Mutating an antibody Fv against a Brachymonas DUF302 domain-containing protein

Target, a DUF302 domain-containing protein from Brachymonas: MPLPSYALTVELQRPLSAALADVRQALEAEGLQILHVVELQEGLMPQAPAQQLLALWAPPLADAMQAEPQLGALLPLGAYVVAVAPNHTHVALQDPMLLAAQTRNREVHKACKTLYVSLRRVVDRLMLGPPITF

Starting Fv, its VH and VL chains each numbered sequentially: VH: EVQLEESGPELVKPGASVKISCKASGYTITDYDMNWLRQKPGQGLEWIGWVFGGETKYNEKFKDKATLTADTSSSIVYMHLSSLTSDDNAVYFCTRDQGNLILLYWGEGTLLTVSS VL: DILMTQTPLSLPVSLGDQASISCRSSQSLLYSNGNNYLEWYLQKPGQSPTLLIYKASNQLSGVPDRFSGSGSGTDFTLKISRVEAEDLGVYYCFQSKQEPLTFGAGTKLEVK

The predicted pose of the binder on its target:
Amino acid sequence: MPLPSYALTVELQRPLSAALADVRQALEAEGLQILHVVELQEGLMPQAPAQQLLALWAPPLADAMQAEPQLGALLPLGAYVVAVAPNHTHVALQDPMLLAAQTRNREVHKACKTLYVSLRRVVDRLMLGPPITF
Amino acid sequence: EVQLEESGPELVKPGASVKISCKASGYTITDYDMNWLRQKPGQGLEWIGWVFGGETKYNEKFKDKATLTADTSSSIVYMHLSSLTSDDNAVYFCTRDQGNLILLYWGEGTLLTVSS
Amino acid sequence: DILMTQTPLSLPVSLGDQASISCRSSQSLLYSNGNNYLEWYLQKPGQSPTLLIYKASNQLSGVPDRFSGSGSGTDFTLKISRVEAEDLGVYYCFQSKQEPLTFGAGTKLEVK
């Protein structure tokens, strides 16, 4: 069987600062919050490119944690945004279905599936722009 | 409104395979999982598995018997059953989780008869 | 795996009687969120199951008030206060807590 993907990814043809604005806007549009931004300082990652690590939250995770408190060890959801070139930014969003694979708990499965749908829509917004209205 | 339309009854010989379909309408099939269950004559219900987007999960009992797939462009979910025997005689249901762990929407069932 | 045990397996009644069906699970269906993940379904002859009660005690919209569910943990009860002809069929309890999803063997409600 192929290895499961741990990330939903998209390549944006724009600088890091513009890509981050687009990522924040897309996340908020789909009901996700950025709880914290982690800046990797020079001593933690030598020769690091321009980048940000994001800690993500969404309401379904509260329901999952109430049903399985140990899930908190795997949270919050992560995202990584990194400049590959001056007008090329890589975005990676953690795939919540990998969390679902760790348990038989159906509340956790439900939350992960809901989040997966939301994150797919985030990727779509980033790739295609806002939904076209006819 | 959500509707699940299963393929018609199947009469097959032992050792054959069959592919049962469930056409979904009224929603986007990649947003919810589709479950399959079976009910042998005069007996209760058994969960076979689900398909969600490109992912599948099987009851261990059925992992060598059933294969679930989805064609998102046509909104049809399929269940392939292999190496059929009379033990596989049953009505097979597709059913959608409403997203709150409740199997609310059910197909009408597909009768499978395996006879020599 | 969670084993679901229903009693009785056959329940003959006169129309207008009260009916009571018991369901016991081999493991608690309660999560720390306070919900019991047990559902009740009715299957009429030749039909697909239809949902009556979800999360042990919540009546689905459109289900008559004569149906009520109760219980917590491992012991659950479905009651029908005044049985009508349309209530006849097989009742199943179902646990939605964890995979594999499992059902009770069913209780056939029939006129004696």

Every structure and every effect on binding described here comes from computation, not experiment.

Suppose VH Asp33Gly and VH Leu101Ala are present. Is the Fv predicted to bind less well?

Result: Yes, it is a poorer binder in the prediction. In the parent sequence, VH Asp33 forms a salt bridge with target Lys113, and VH Leu101 rests against target Arg106, Glu107 and Lys110. The variant cannot be placed reliably, but the shortened side chains probably give up these contacts.

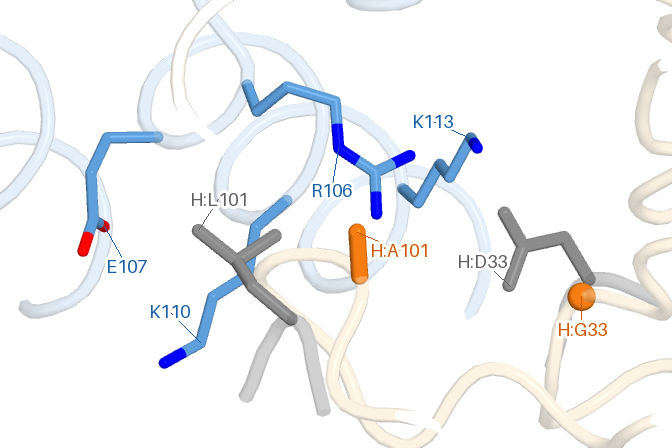
VH Asp33Gly and Leu101Ala overlaid on the parent pose, with old side chains gray, new ones orange, and target Arg106, Glu107, Lys110 and Lys113 blue. Only one of the repeated predictions is pictured each time, with dashes for its possible hydrogen bonds; the text goes by what most predictions agree on, which may be fewer bonds.

Can VL Tyr37His with VL Lys97Leu be regarded as beneficial?

Result: No, the pair is predicted to be inconsequential and is not kept. Histidine preserves the tyrosine's hydrogen bond and packing with target Glu107. VL position 97 bonds to target Arg106 backbone to backbone, which leucine also allows.

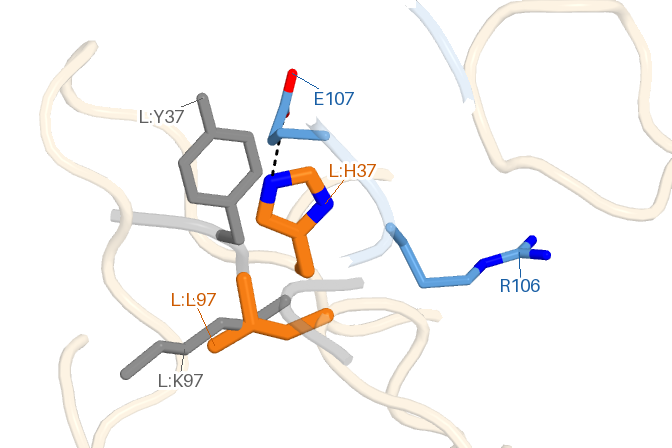
VL Tyr37His and Lys97Leu beside target Arg106 and Glu107.

Do VH Gly99Tyr and VL Leu101Asp damage the interface?

Result: Yes, predicted binding suffers. VH Gly99 only grazes target Lys110, while VL Leu101 packs against target Arg106. Aspartate might seem a natural partner for arginine, yet no dependable complex emerges. Lost packing or crowding by the tyrosine could be responsible.

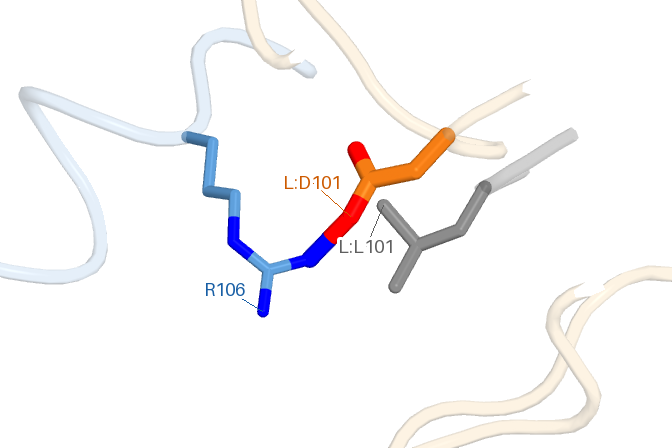
VL Leu101Asp beside target Arg106.

Does a variant with VH Phe52Tyr and VH Asn100Arg bind better or worse than the parent sequence?

Result: Worse; computed binding drops. VH Phe52 lies against target Met97, Lys113 and Tyr116, and VH Asn100 brushes target Lys110. The new arrangement is uncertain, but a hydroxyl may suit the first site poorly, and arginine may repel Lys110.

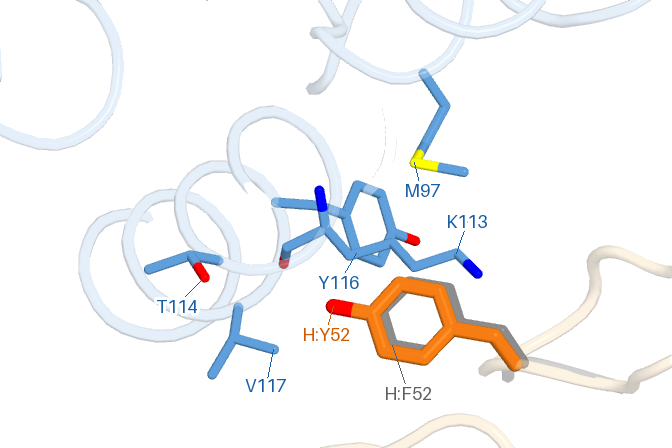
VH Phe52Tyr overlaid on the parent pose, near target Met97, Lys113 and Tyr116.

Do VL Lys55Asn and VL Lys97Glu hurt binding?

Result: Yes, they are predicted to hurt it. VL Lys55 lightly touches target Glu107, and VL Lys97 holds target Arg106 through its backbone. These contacts do not explain the loss, and the variant has no trustworthy structure for comparison.

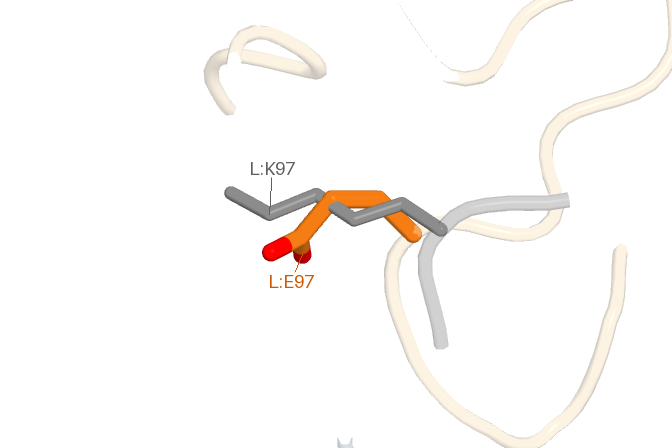
VL Lys97Glu overlaid on the parent pose, with no target residue close enough to draw.

Are VH Asp31Asn and VL Glu99Tyr bad news for binding?

Result: Yes, the prediction is bad news. Neutral asparagine cannot reproduce the salt bridge from VH Asp31 to target Arg121. VL Glu99 contacts target Arg104, Arg106 and His109, but the variant's placement is unresolved, and neither mutation can be blamed alone.

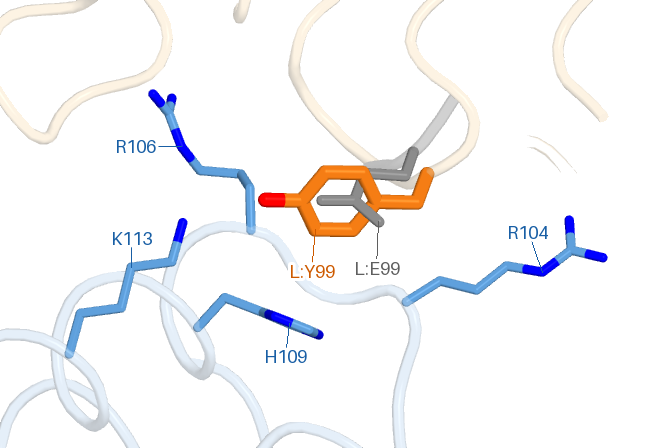
VL Glu99Tyr near target Arg104, Arg106 and His109.

Suppose VH Phe52His is the only mutation. Does the Fv become a poorer binder?

Result: Yes, it is expected to be poorer. No convincing pose is found. The smaller, more polar ring probably replaces phenylalanine badly against target Met97, Lys113 and Tyr116.

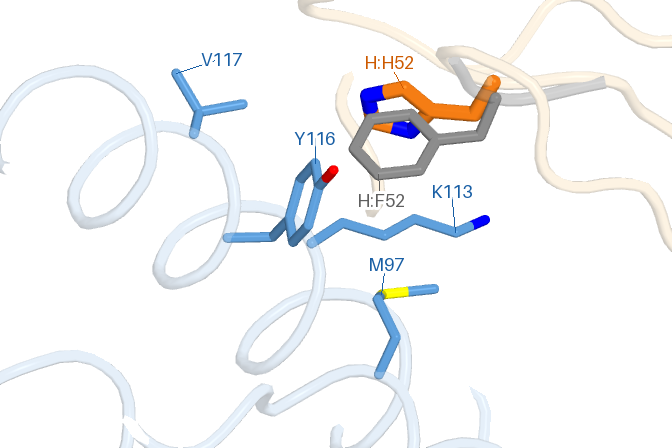
VH Phe52His overlaid on the parent pose, near target Met97, Lys113 and Tyr116.

Can VH Thr30Phe with VH Asn100His be considered beneficial?

Result: No, predicted binding is about the same, and the parent sequence stays. VH Thr30 hardly reaches target Val117, whereas phenylalanine packs against target Arg120. VH position 100 still only skims target Lys110. Meanwhile VH Leu101 loses its packing, which may offset the new contact.

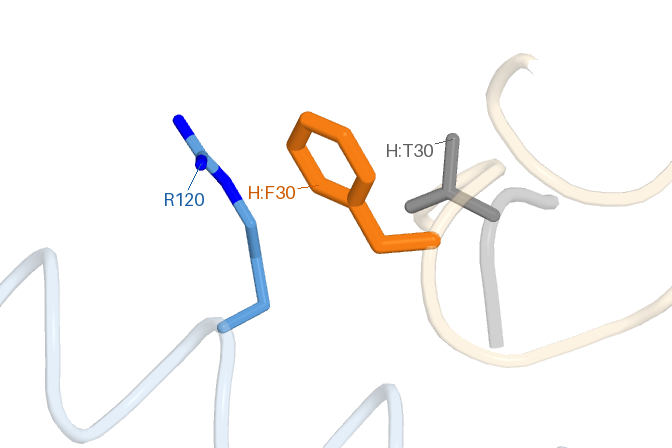
VH Thr30Phe beside target Arg120.

Do VH Gly53Thr and VH Glu55Met damage the interface?

Result: No, predicted binding benefits greatly, and this variant becomes the parent sequence. Neither old residue has a steady target contact. Now VH Thr53 meets target Tyr116 and VH Met55 meets target Met97, although VL Glu99 stops packing against target Arg106. Covering more nonpolar surface plausibly explains the pair's gain.

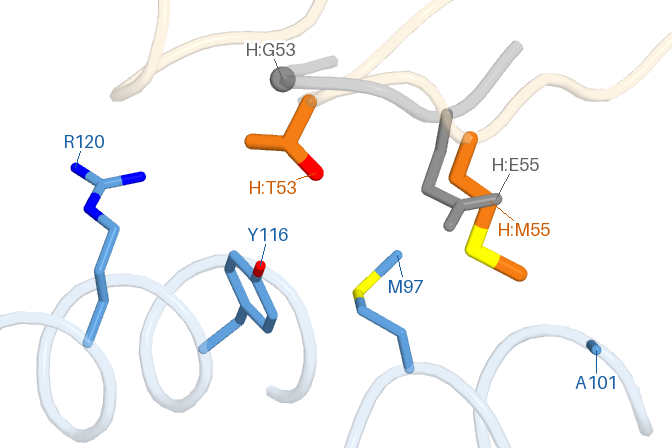
VH Gly53Thr and Glu55Met near target Met97 and Tyr116.

Does the VH Met55Tyr variant bind better or worse than the parent sequence?

Result: Better; modelled binding improves, and the mutation is carried forward. Tyrosine keeps the contact with target Met97, packs against target Tyr116 and hydrogen-bonds to target Asp95. A ring with a polar tip appears to suit this nonpolar patch with an acidic edge.

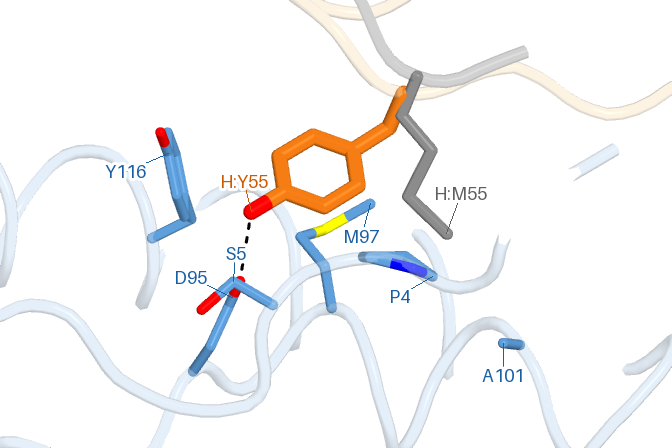
VH Met55Tyr near target Asp95, Met97 and Tyr116.

Do VH Tyr58Arg and VL Gln98Arg hurt binding?

Result: No, computed binding is essentially unchanged, and neither is adopted. VH position 58 makes no lasting target contact with either side chain. VL Arg98 packs against target Arg104 as glutamine does, bringing like charges together without an evident net cost.

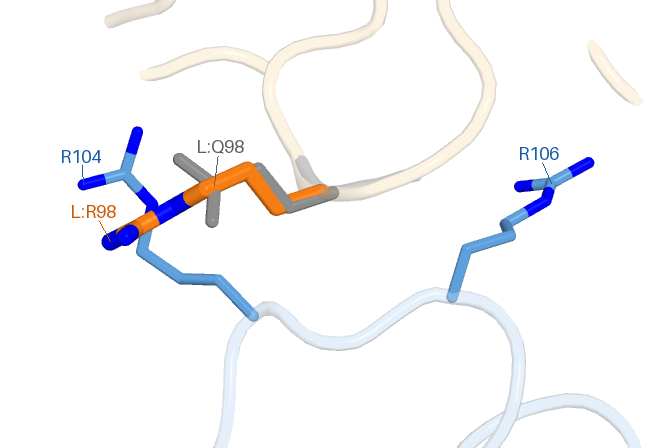
VL Gln98Arg beside target Arg104 and Arg106.

Are VH Tyr55Leu and VL Tyr37Trp bad news for binding?

Result: Yes, they are bad news for predicted binding. Leucine touches target Met97 and Ala101 but gives up the hydrogen bond to Asp95 and the ring's packing on Tyr116. Tryptophan scarcely reaches target Glu107, losing the hydrogen bond and packing of VL Tyr37. Either loss could matter.

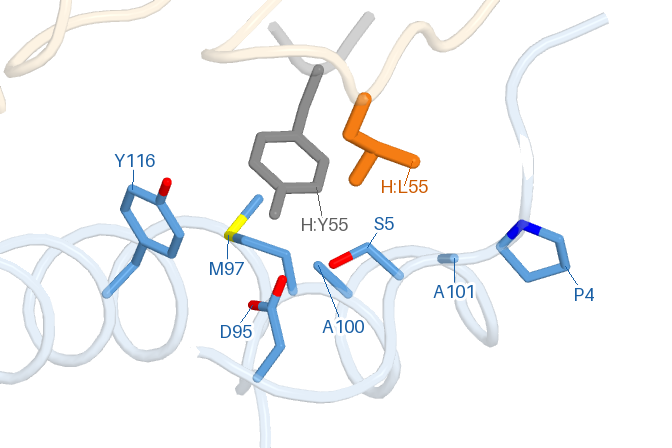
VH Tyr55Leu near target Asp95, Met97, Ala101 and Tyr116.

Suppose VH Phe52Asn and VH Gly99Asp are present. Is the Fv a poorer binder?

Result: Yes, it is predicted to be poorer. VH Phe52 packs against target Met97, Lys113, Tyr116 and Val117, while asparagine merely grazes Met97. VH position 99 stays in marginal contact with target Lys110. The salt bridges of VH Asp31 and Asp33 also disappear, suggesting a wider loosening.

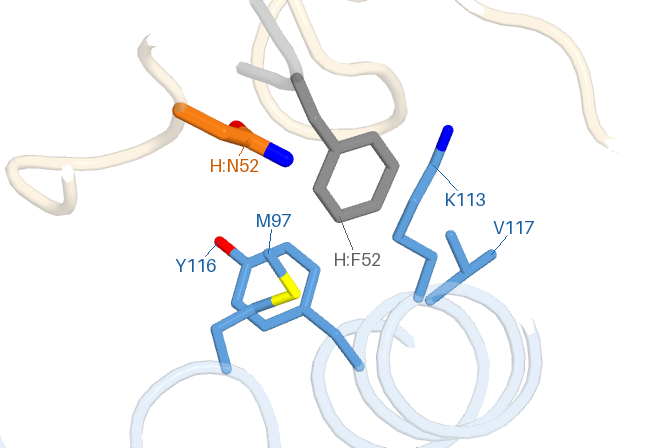
VH Phe52Asn near target Met97, Lys113, Tyr116 and Val117.

Can VH Phe52Tyr on its own be regarded as beneficial?

Result: No, it is computed to be detrimental. The ring still meets target Met97, Lys113 and Tyr116 but loses Val117, and VH Asp31 loses its salt bridge to target Arg121. Accommodating the hydroxyl may shift the Fv along this helix.

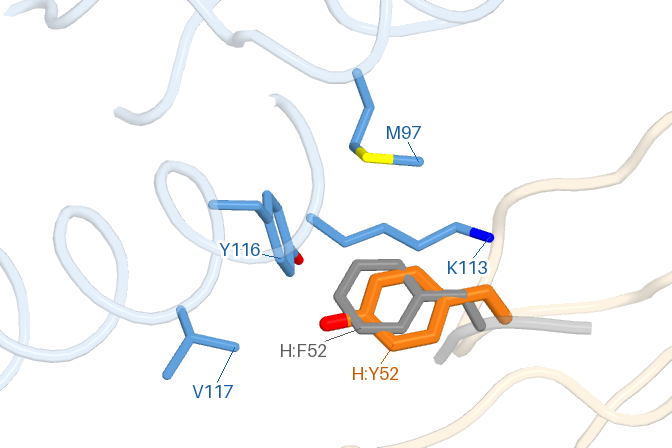
VH Phe52Tyr near target Met97, Lys113, Tyr116 and Val117.

Do VL Gln98Leu and VL Glu99Tyr damage the interface?

Result: No, predicted binding benefits, and both join the parent sequence. Leucine keeps the packing on target Arg104 and adds Asn105. Tyrosine retains a backbone hydrogen bond to target Arg104 and packing on His109. It trades glutamate's salt bridge to target Arg106 and hydrogen bond to His109 for packing on both arginines. Elsewhere, VH Lys57 and Ile102 gain packing, while VH Lys57 and VL Tyr37 lose hydrogen bonds.

Broader packing seems to outweigh the polar losses, though neither mutation is isolated. The earlier setback with VL Glu99Tyr involves a different partner mutation and parent sequence.

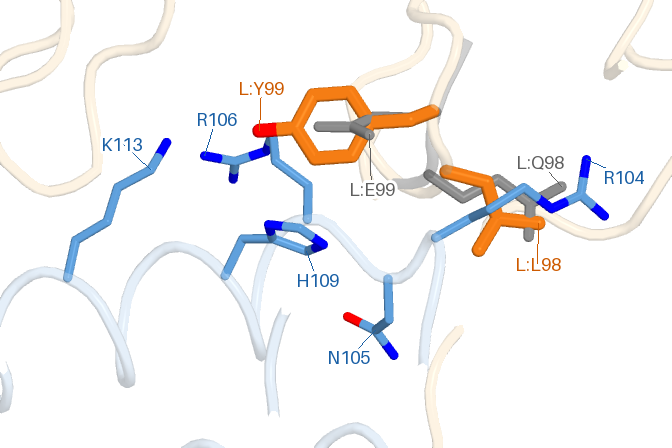
VL Gln98Leu and Glu99Tyr near target Arg104, Asn105, Arg106 and His109.

Does a variant with VH Tyr55Trp and VL Ser96Glu bind better or worse than the parent sequence?

Result: Much worse; predicted binding drops sharply. Tryptophan still hydrogen-bonds to target Asp95 and packs on Asp95, Met97 and Leu98, but leaves Tyr116. VL Ser96 packs against target Arg106 and bonds to it through the backbone, whereas glutamate barely reaches it despite the opposite charge. Both changes may contribute.

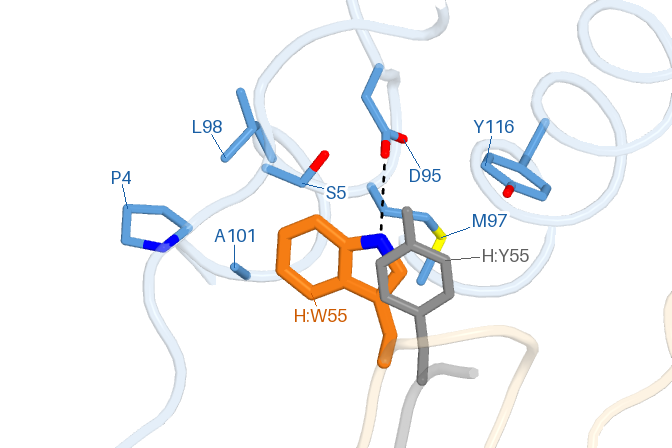
VH Tyr55Trp near target Asp95, Met97, Leu98 and Tyr116.

Do VL Ser96Arg and VL Lys97Ile hurt binding?

Result: Yes, they are predicted to hurt it severely. Both parent residues use their backbones to hydrogen-bond with target Arg106. The variant yields no reliable complex, so the cause is uncertain, but a long side chain at VL position 96 may not fit, whatever its charge.

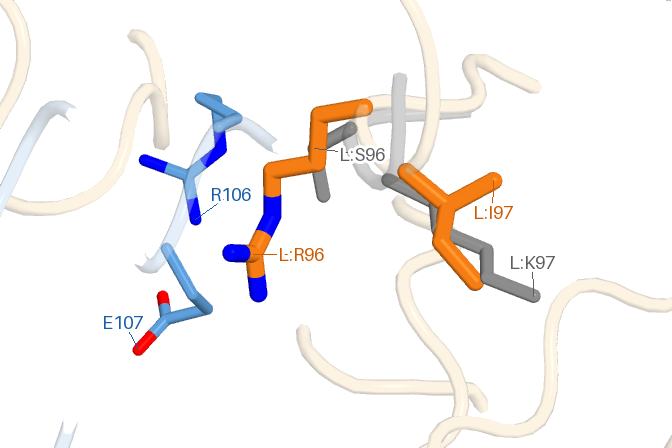
VL Ser96Arg and Lys97Ile overlaid on the parent pose, near target Arg106 and Glu107.

The best design carries VH Gly53Thr, VH Glu55Tyr, VL Gln98Leu and VL Glu99Tyr. It is predicted to bind far better than the starting Fv, with a confidently modelled interface.

Final sequence: VH: EVQLEESGPELVKPGASVKISCKASGYTITDYDMNWLRQKPGQGLEWIGWVFTGYTKYNEKFKDKATLTADTSSSIVYMHLSSLTSDDNAVYFCTRDQGNLILLYWGEGTLLTVSS VL: DILMTQTPLSLPVSLGDQASISCRSSQSLLYSNGNNYLEWYLQKPGQSPTLLIYKASNQLSGVPDRFSGSGSGTDFTLKISRVEAEDLGVYYCFQSKLYPLTFGAGTKLEVK

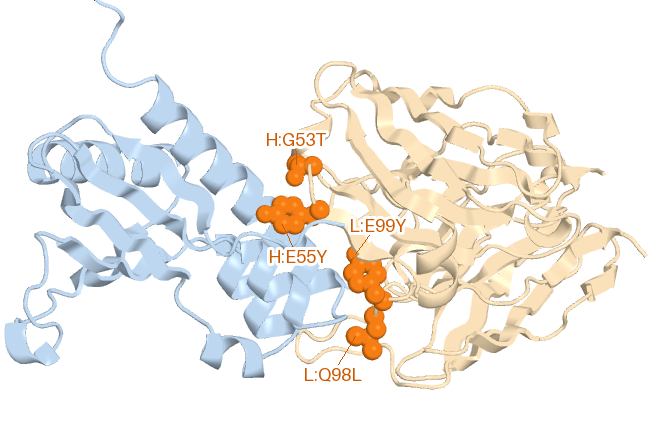
The final complex, with the target pale blue, the Fv pale orange and side chains that differ from the start as orange spheres.

The predictions favor aromatic packing around target Met97 and Tyr116. The clearest evidence, from single mutations, supports phenylalanine over tyrosine or histidine at VH 52, and tyrosine over methionine at VH 55, where it also reaches target Asp95. Paired mutations suggest keeping aspartates at VH 31 and 33, opposite target Arg120, Arg121 and Lys113.

Around target Arg104 to His109, the predictions favor VL Leu98 and Tyr99 together, a small serine at VL 96, leucine at VL 101 and intact backbone hydrogen bonds. VL Tyr31 and Tyr37 add packing on target Glu107. More polar replacements at VH 52 look unfavorable, as do, less certainly, leucine or tryptophan at VH 55 and long charged residues at VL 96. Charge matching alone is a poor guide: every variant that adds an acid to face this basic surface is predicted to bind worse, though each also carries a second mutation.